# Fitting a helix to a GIY-YIG nuclease family protein

How does a binder cover exposed aromatic rings while also satisfying the charged and polar groups around them? Burying a ring is generally favorable, but burying a charge without a partner is costly. A site on a GIY-YIG nuclease family protein from Colwelliaceae poses this problem to an 84-residue helical minibinder. All structures here, and all gains, losses and neutral effects, are computational estimates rather than measurements.

Target sequence: MLANMNSEEENKNICIMTHSFFSDVIRIELTDNDPKDYALSLSQSTPGNYSVVFSLECEQASNVVSRIKDYLSNKKYVSEFYQVSPKFVEQLLKRETLRIPVLDLA

Starting binder: NPTEEQIEKNEKIIEEFEKEVEELTKEAKKKATISVIIRVIKLIIKIIILMAKNPDDIEAQRKSYLLLLELFNLLTGLIKALFN

Predicted structure:
Amino acid sequence: MLANMNSEEENKNICIMTHSFFSDVIRIELTDNDPKDYALSLSQSTPGNYSVVFSLECEQASNVVSRIKDYLSNKKYVSEFYQVSPKFVEQLLKRETLRIPVLDLA
Amino acid sequence: NPTEEQIEKNEKIIEEFEKEVEELTKEAKKKATISVIIRVIKLIIKIIILMAKNPDDIEAQRKSYLLLLELFNLLTGLIKALFN
Repeated sequence: MLANMNSEEENKNICIMTHSFFSDVIRIELTDNDPKDYALSLSQSTPGNYSVVFSLECEQASNVVSRIKDYLSNKKYVSEFYQVSPKFVEQLLKRETLRIPVLDLA
Repeated sequence: NPTEEQIEKNEKIIEEFEKEVEELTKEAKKKATISVIIRVIKLIIKIIILMAKNPDDIEAQRKSYLLLLELFNLLTGLIKALFN
């Protein structure tokens, strides 16, 4: 009835971030929060800084991220970090969002 | 034209519904916390394995540092969730 946990646990923002100490990796994360606020909070608890290179709000964000991570599986460096250019992932994200019924990207 | 008795009955039903939703929300937070704890343990184990097998390997050191960054983020978030 109101026990639908999927709608409350679904993240709406896809964040692609870089860390100041590692120029060759990006971090791919989902968050309910504003991407800049999320990156700031991560930066406050660790050395260095995270910067948002690209973020996208979309429906089915978790499915989009899952497909992206599967496609990038051979570029996985460790955990949520991938050895891939931010530009390439940005283009991949834009392409994968066209496969859902949200055609207008700002 | 609802009576005062019908209004009170409806408010009681709404209150019971709100309590049910609150309890389900509390259970969802418990499941999320357990998931984070499991992830923390997995990160710690992975760091130990990397350090034990390849202590002088620069790539293992880089990976361990990234895992430590993630670990501190998760621990900070877990502490905030438990005390907020």

The binder engages mainly through helix 3, which runs from target Y77 and F22 toward target S45. Each candidate is made from the current lead, the best design so far, and compared with it. Substitutions always refer to the binder.

## Helix 3 and its supporting helices

Introducing F17Y/R62Y/Y65Q is predicted to lower binding sharply. In the starting design, binder R62 forms a salt bridge with target D24, hydrogen-bonds to target Y77, and lies against that ring and target F22. Binder Y65 covers target F21 and F22, while binder F17 touches target L2. The candidate cannot be placed reliably on the target. Losing both a charge pair and an aromatic contact is a plausible cause.

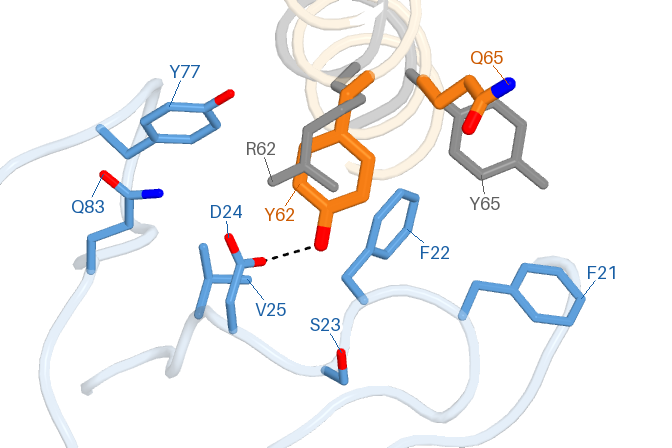
R62Y and Y65Q near target F21, F22, D24 and Y77, with old side chains in gray, new ones in orange and target residues in blue. Throughout, dashed lines are the polar contacts of just the one model drawn; some don't hold up in repeat predictions, and the text doesn't count them.

One would expect the I38T variant to bind about as tightly as the current lead. Neither isoleucine nor the smaller, more polar threonine makes a lasting target contact from this helix 2 position. The substitution is not kept.

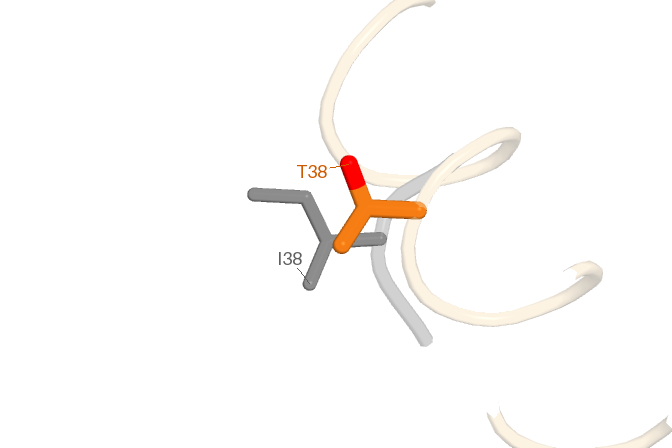
I38T, with no target residue near enough to draw.

Predicted binding after F17M/Y65M/L69V is weaker, and the bound orientation becomes uncertain. Binder L69 normally rests against target H19 and T46. Valine has a shorter reach and suits a helix less well, while the methionines replace rigid rings with flexible chains. Any of these changes could loosen the fit.

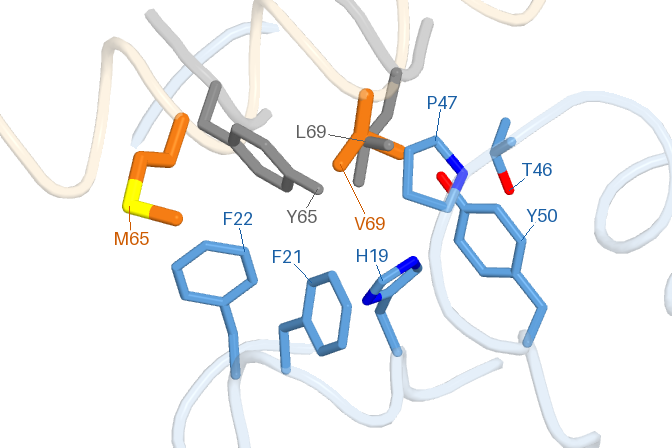
L69V and Y65M beside target H19, F21, F22 and T46.

Introducing L24M/E59T/Y65L leaves modelled binding roughly intact. Binder position 24 stays out of contact. T59 still touches target Y77 but lacks the glutamate's hydrogen bond, and L65 retains target F22 while giving up F21. New contacts, from binder L66 to target V25 and binder F72 to target P47, may compensate. A ring at binder position 65 thus appears dispensable, though the lead is unchanged.

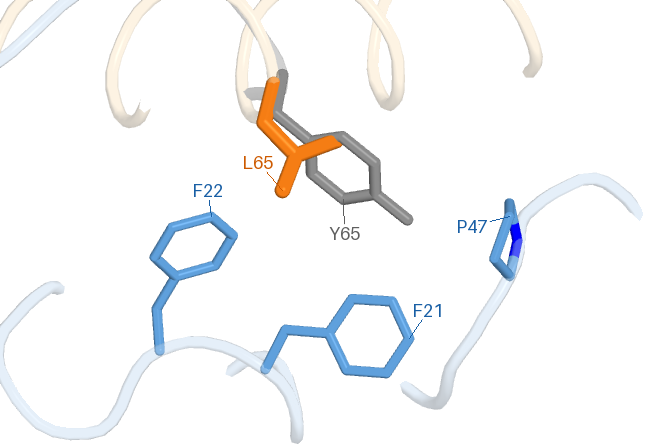
Y65L beside target F21, F22 and P47.

## The surface around target F22 and Y77

One would expect the A28Q/E59Y/R62M variant to bind far more weakly than the current lead. Binder A28 has no stable target contact, but binder E59 and R62 both hydrogen-bond to target Y77. Methionine can mimic arginine's nonpolar stem, yet cannot pair with target D24. That loss is a reasonable suspect, although no dependable complex emerges to confirm it.

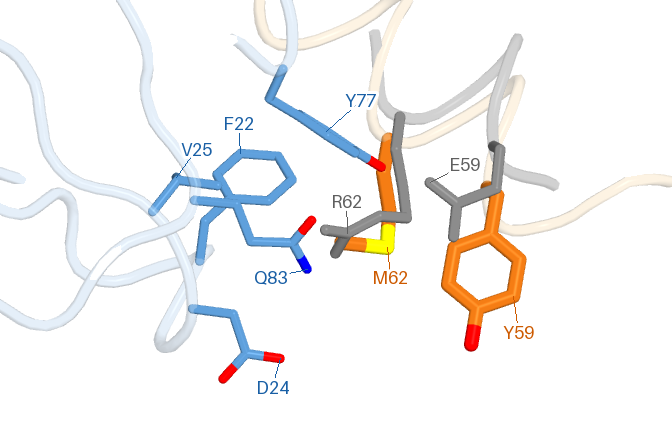
R62M and E59Y near target F22, D24 and Y77.

Computed binding after R62M/Y65F/L69A is weaker, again without a well-defined arrangement. The salt bridge to target D24 is no longer possible, and alanine offers target H19 and T46 much less surface than leucine. Phenylalanine preserves the ring that faced target F21 and F22, but its own effect cannot be separated here.

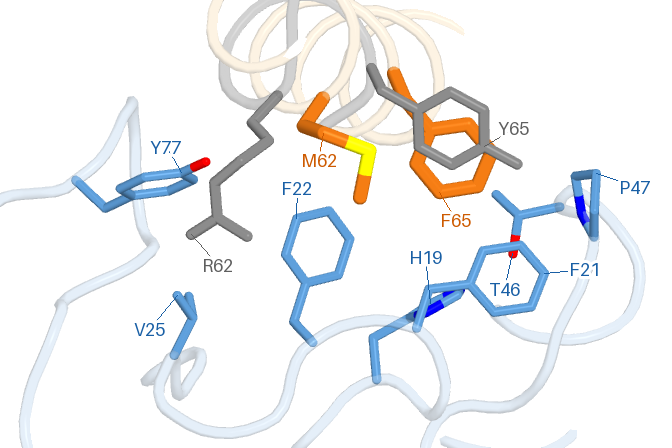
Y65F and R62M near target F21, F22 and Y77.

Introducing R62A/L66F/L69F is expected to lower binding greatly. In the lead, binder L66 nestles among target F22, Y77, V78 and F81. This candidate enlarges that leucine and its neighbor one turn along, while removing most of the arginine. Crowding and lost polar contacts could both contribute, but the modelled placement is too uncertain to tell.

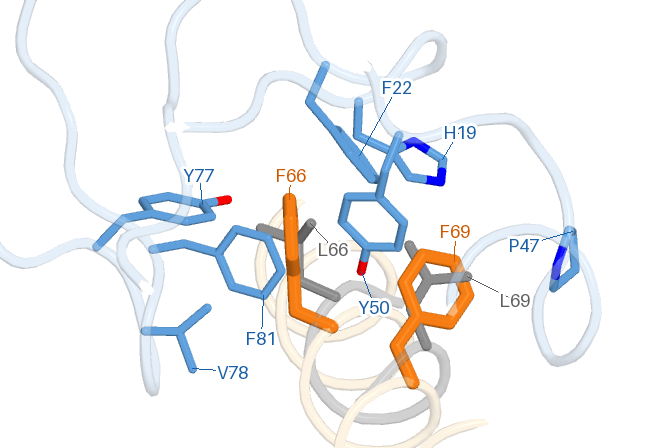
L66F and L69F among target H19, F22, Y50, Y77 and F81.

One would expect the A28S/L66R/L69I variant to bind much more weakly than the current lead. No convincing complex forms in the model. Arginine puts a charge where binder L66 met nonpolar surfaces, probably at a high cost in lost hydration. Isoleucine may also fit target H19 and T46 differently. The starting design remains the lead.

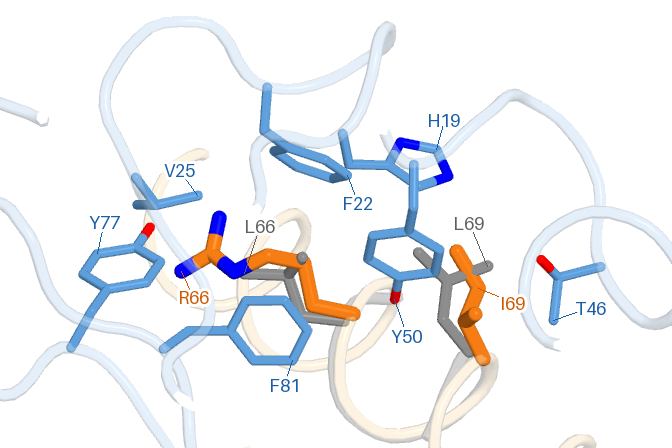
L66R and L69I overlaid on the earlier design's pose, near target H19, F22, T46, Y77 and F81.

## From target F21 to P47

Predicted binding after E22K/Y65F/T76A is stronger. Binder F65 covers target F21 and F22 as tyrosine did, without a hydroxyl to accommodate. Binder A76 only grazes target S45, where threonine rested, and binder F72 now meets target P47. Binder position 22 has no steady contact before or after. A better nonpolar fit is possible, but no single substitution can take the credit. All three carry forward in the new lead.

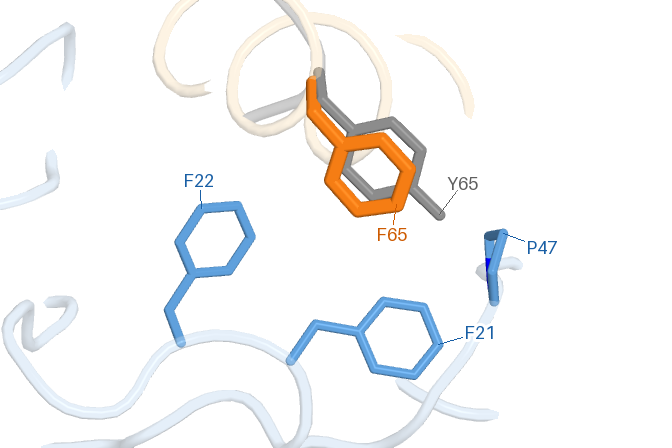
Y65F beside target F21, F22 and P47.

## Along the contact face and at the N terminus

Introducing R62H/K63L/L66K is predicted to lower binding steeply, leaving no trustworthy bound geometry. Histidine is shorter than arginine and mostly neutral, making it a poorer partner for target D24. Leucine replaces the binder lysine that lay along target Y77 and V78. Binder position 66 again receives a charge, which probably conflicts with its hydrophobic surroundings in the lead.

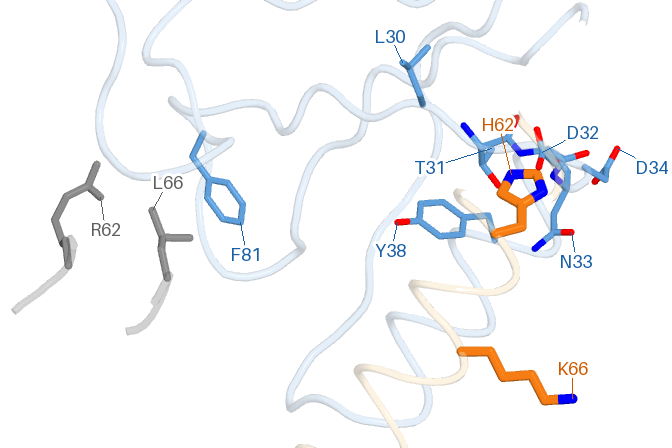
R62H and L66K overlaid on the earlier design's pose, with target L30, D32, D34, Y38 and F81 among the residues drawn.

One would expect the K63I/L69F/F72W variant to bind about as tightly as the current lead. Binder I63 keeps target Y77 and V78, and F69 adds target F22 and P47 to the leucine's contacts. Binder W72 leaves target P47 and merely brushes S45.

Elsewhere, binder E18 gains a salt bridge to target K76 and contacts with target V78 and S79. However, binder E59 loses its packing against target Y77, binder F65 leaves target F21, and binder N73 loses a hydrogen bond to target R27. Gains and losses seem to cancel, and the candidate is not retained.

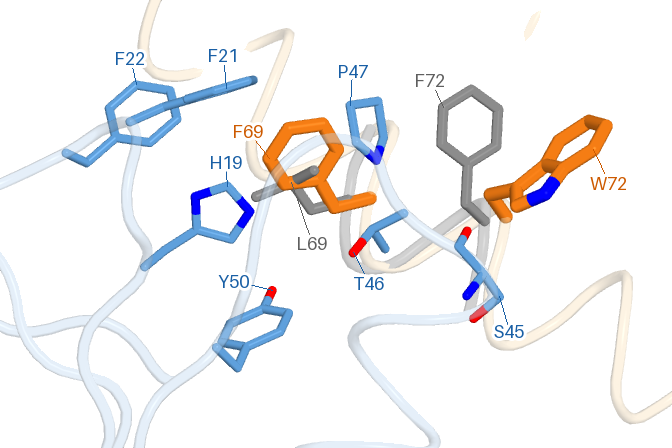
L69F and F72W near target H19, F22, S45, T46 and P47.

Modelled binding after N1S is essentially the same. Neither residue engages the target from the binder's N-terminal loop, and the lead keeps its asparagine.

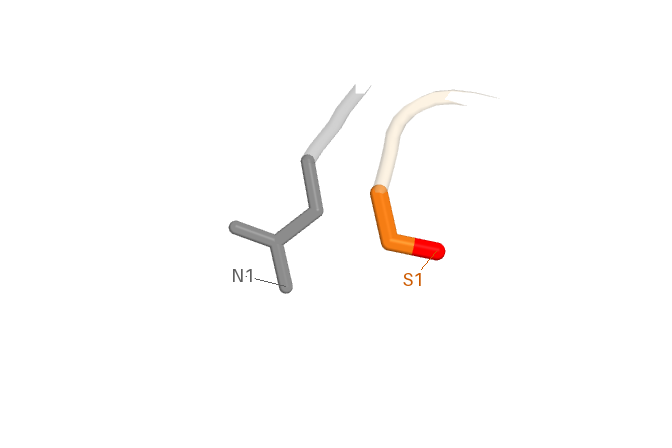
N1S with the old binder overlaid on the new pose and no target residue close enough to show.

Introducing R62K is predicted to lower binding. Lysine still pairs with target D24 and lies against target F22 and Y77, but the hydrogen bond to Y77 disappears, as does the one between binder N73 and target R27. This isolated substitution suggests that positive charge alone is not enough. Arginine's broad guanidinium group can serve a carboxylate and another partner at once.

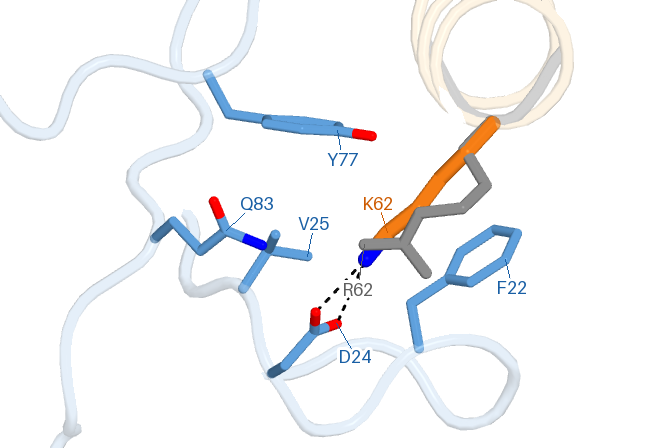
R62K beside target F22, D24 and Y77.

One would expect the L66Y variant to bind far more weakly than the current lead. This substitution alone leaves the binder without a reliable placement. The space among target F22, Y77, V78 and F81 probably cannot accept tyrosine's bulk or its hydroxyl. An aromatic pocket does not necessarily favor another ring, and leucine stays.

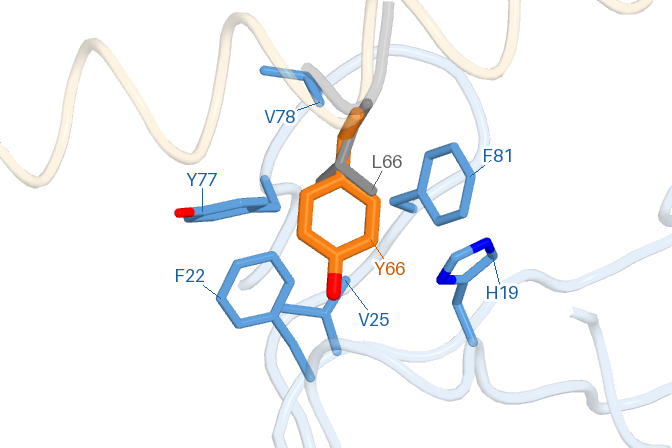
L66Y among target F22, Y77, V78 and F81.

## The edge near target S45 and R27

Predicted binding after F72E is much stronger, and this candidate becomes the lead. Phenylalanine sat against target P47, whereas glutamate only skims target S45, T46 and P47, so local contacts do not explain the gain. On helix 1, binder E18 now forms a salt bridge with target K76, touches V78 and hydrogen-bonds to the S79 backbone. These may help, but they also appeared with K63I/L69F/F72W, where other contacts were lost and no net benefit followed.

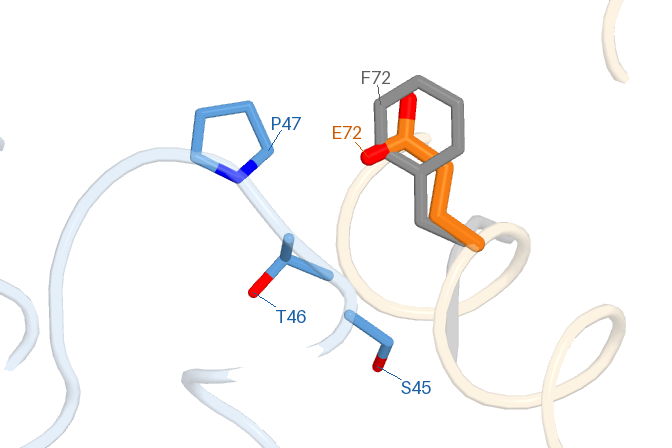
F72E near target S45, T46 and P47.

Introducing I7A/T25K/N73E is expected to raise binding. In the lead, binder N73 touches target L42 and hydrogen-bonds to its backbone and to target S45. E73 trades those bonds for a salt bridge with target R27 and a hydrogen bond to target Y50, while lying against target L42, T46 and Y50.

Binder position 7 remains out of contact, and binder K25 brings a potentially repulsive charge near target R27. The glutamate offers the most visible explanation, although it is never tested alone. All three substitutions are kept.

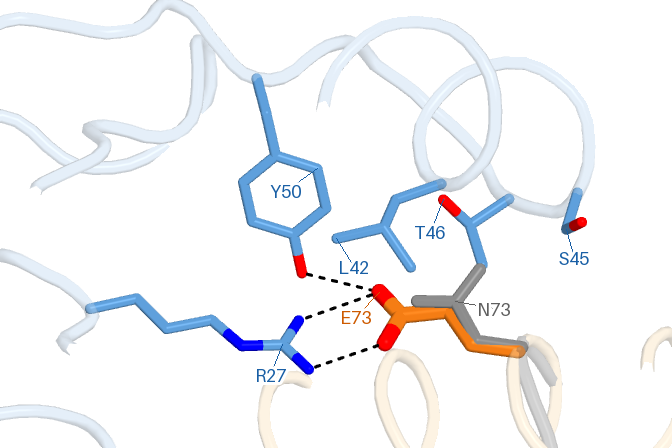
N73E among target R27, L42, S45, T46 and Y50.

## The interface as a whole

This last candidate is the best design overall. It carries I7A/E22K/T25K/Y65F/F72E/N73E/T76A, has a confidently modelled interface, and is predicted to bind far more strongly than the starting binder.

Final binder: NPTEEQAEKNEKIIEEFEKEVKELKKEAKKKATISVIIRVIKLIIKIIILMAKNPDDIEAQRKSFLLLLELEELLAGLIKALFN

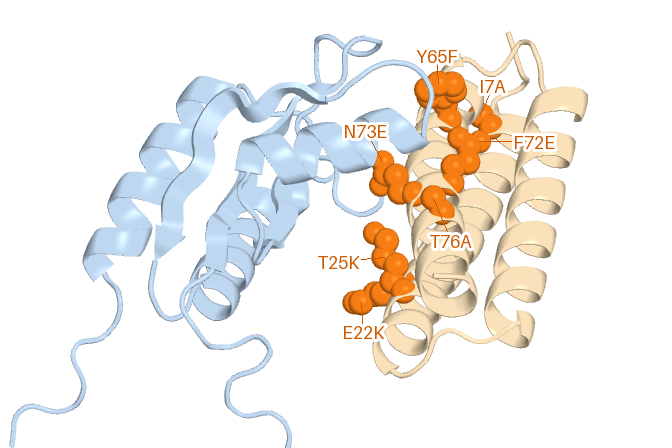
The whole final complex, with the target in pale blue, the binder in pale orange and side chains that differ from the start as orange spheres.

The predictions favor a nonpolar stripe along binder helix 3, centered on L66 among target F22, Y77, V78 and F81. Beside it, binder F65 covers target F21 and F22, and binder L69 meets target H19 and T46. These flanking positions allow some latitude, since leucine at 65 and phenylalanine at 69 each appear in a neutral combination.

Around the stripe, the favored design matches polar partners: binder R62 with target D24 and Y77, binder E73 with target R27 and Y50, and binder E18 with target K76. At binder position 72, glutamate is strongly preferred to phenylalanine despite making little contact.

The predictions argue against bulky rings or positive charges at binder position 66, and against replacing binder R62, even with lysine. They favor a compact leucine at the aromatic center, hydrophobic neighbors beside it, and side chains at the rim that supply both charge pairing and hydrogen bonds.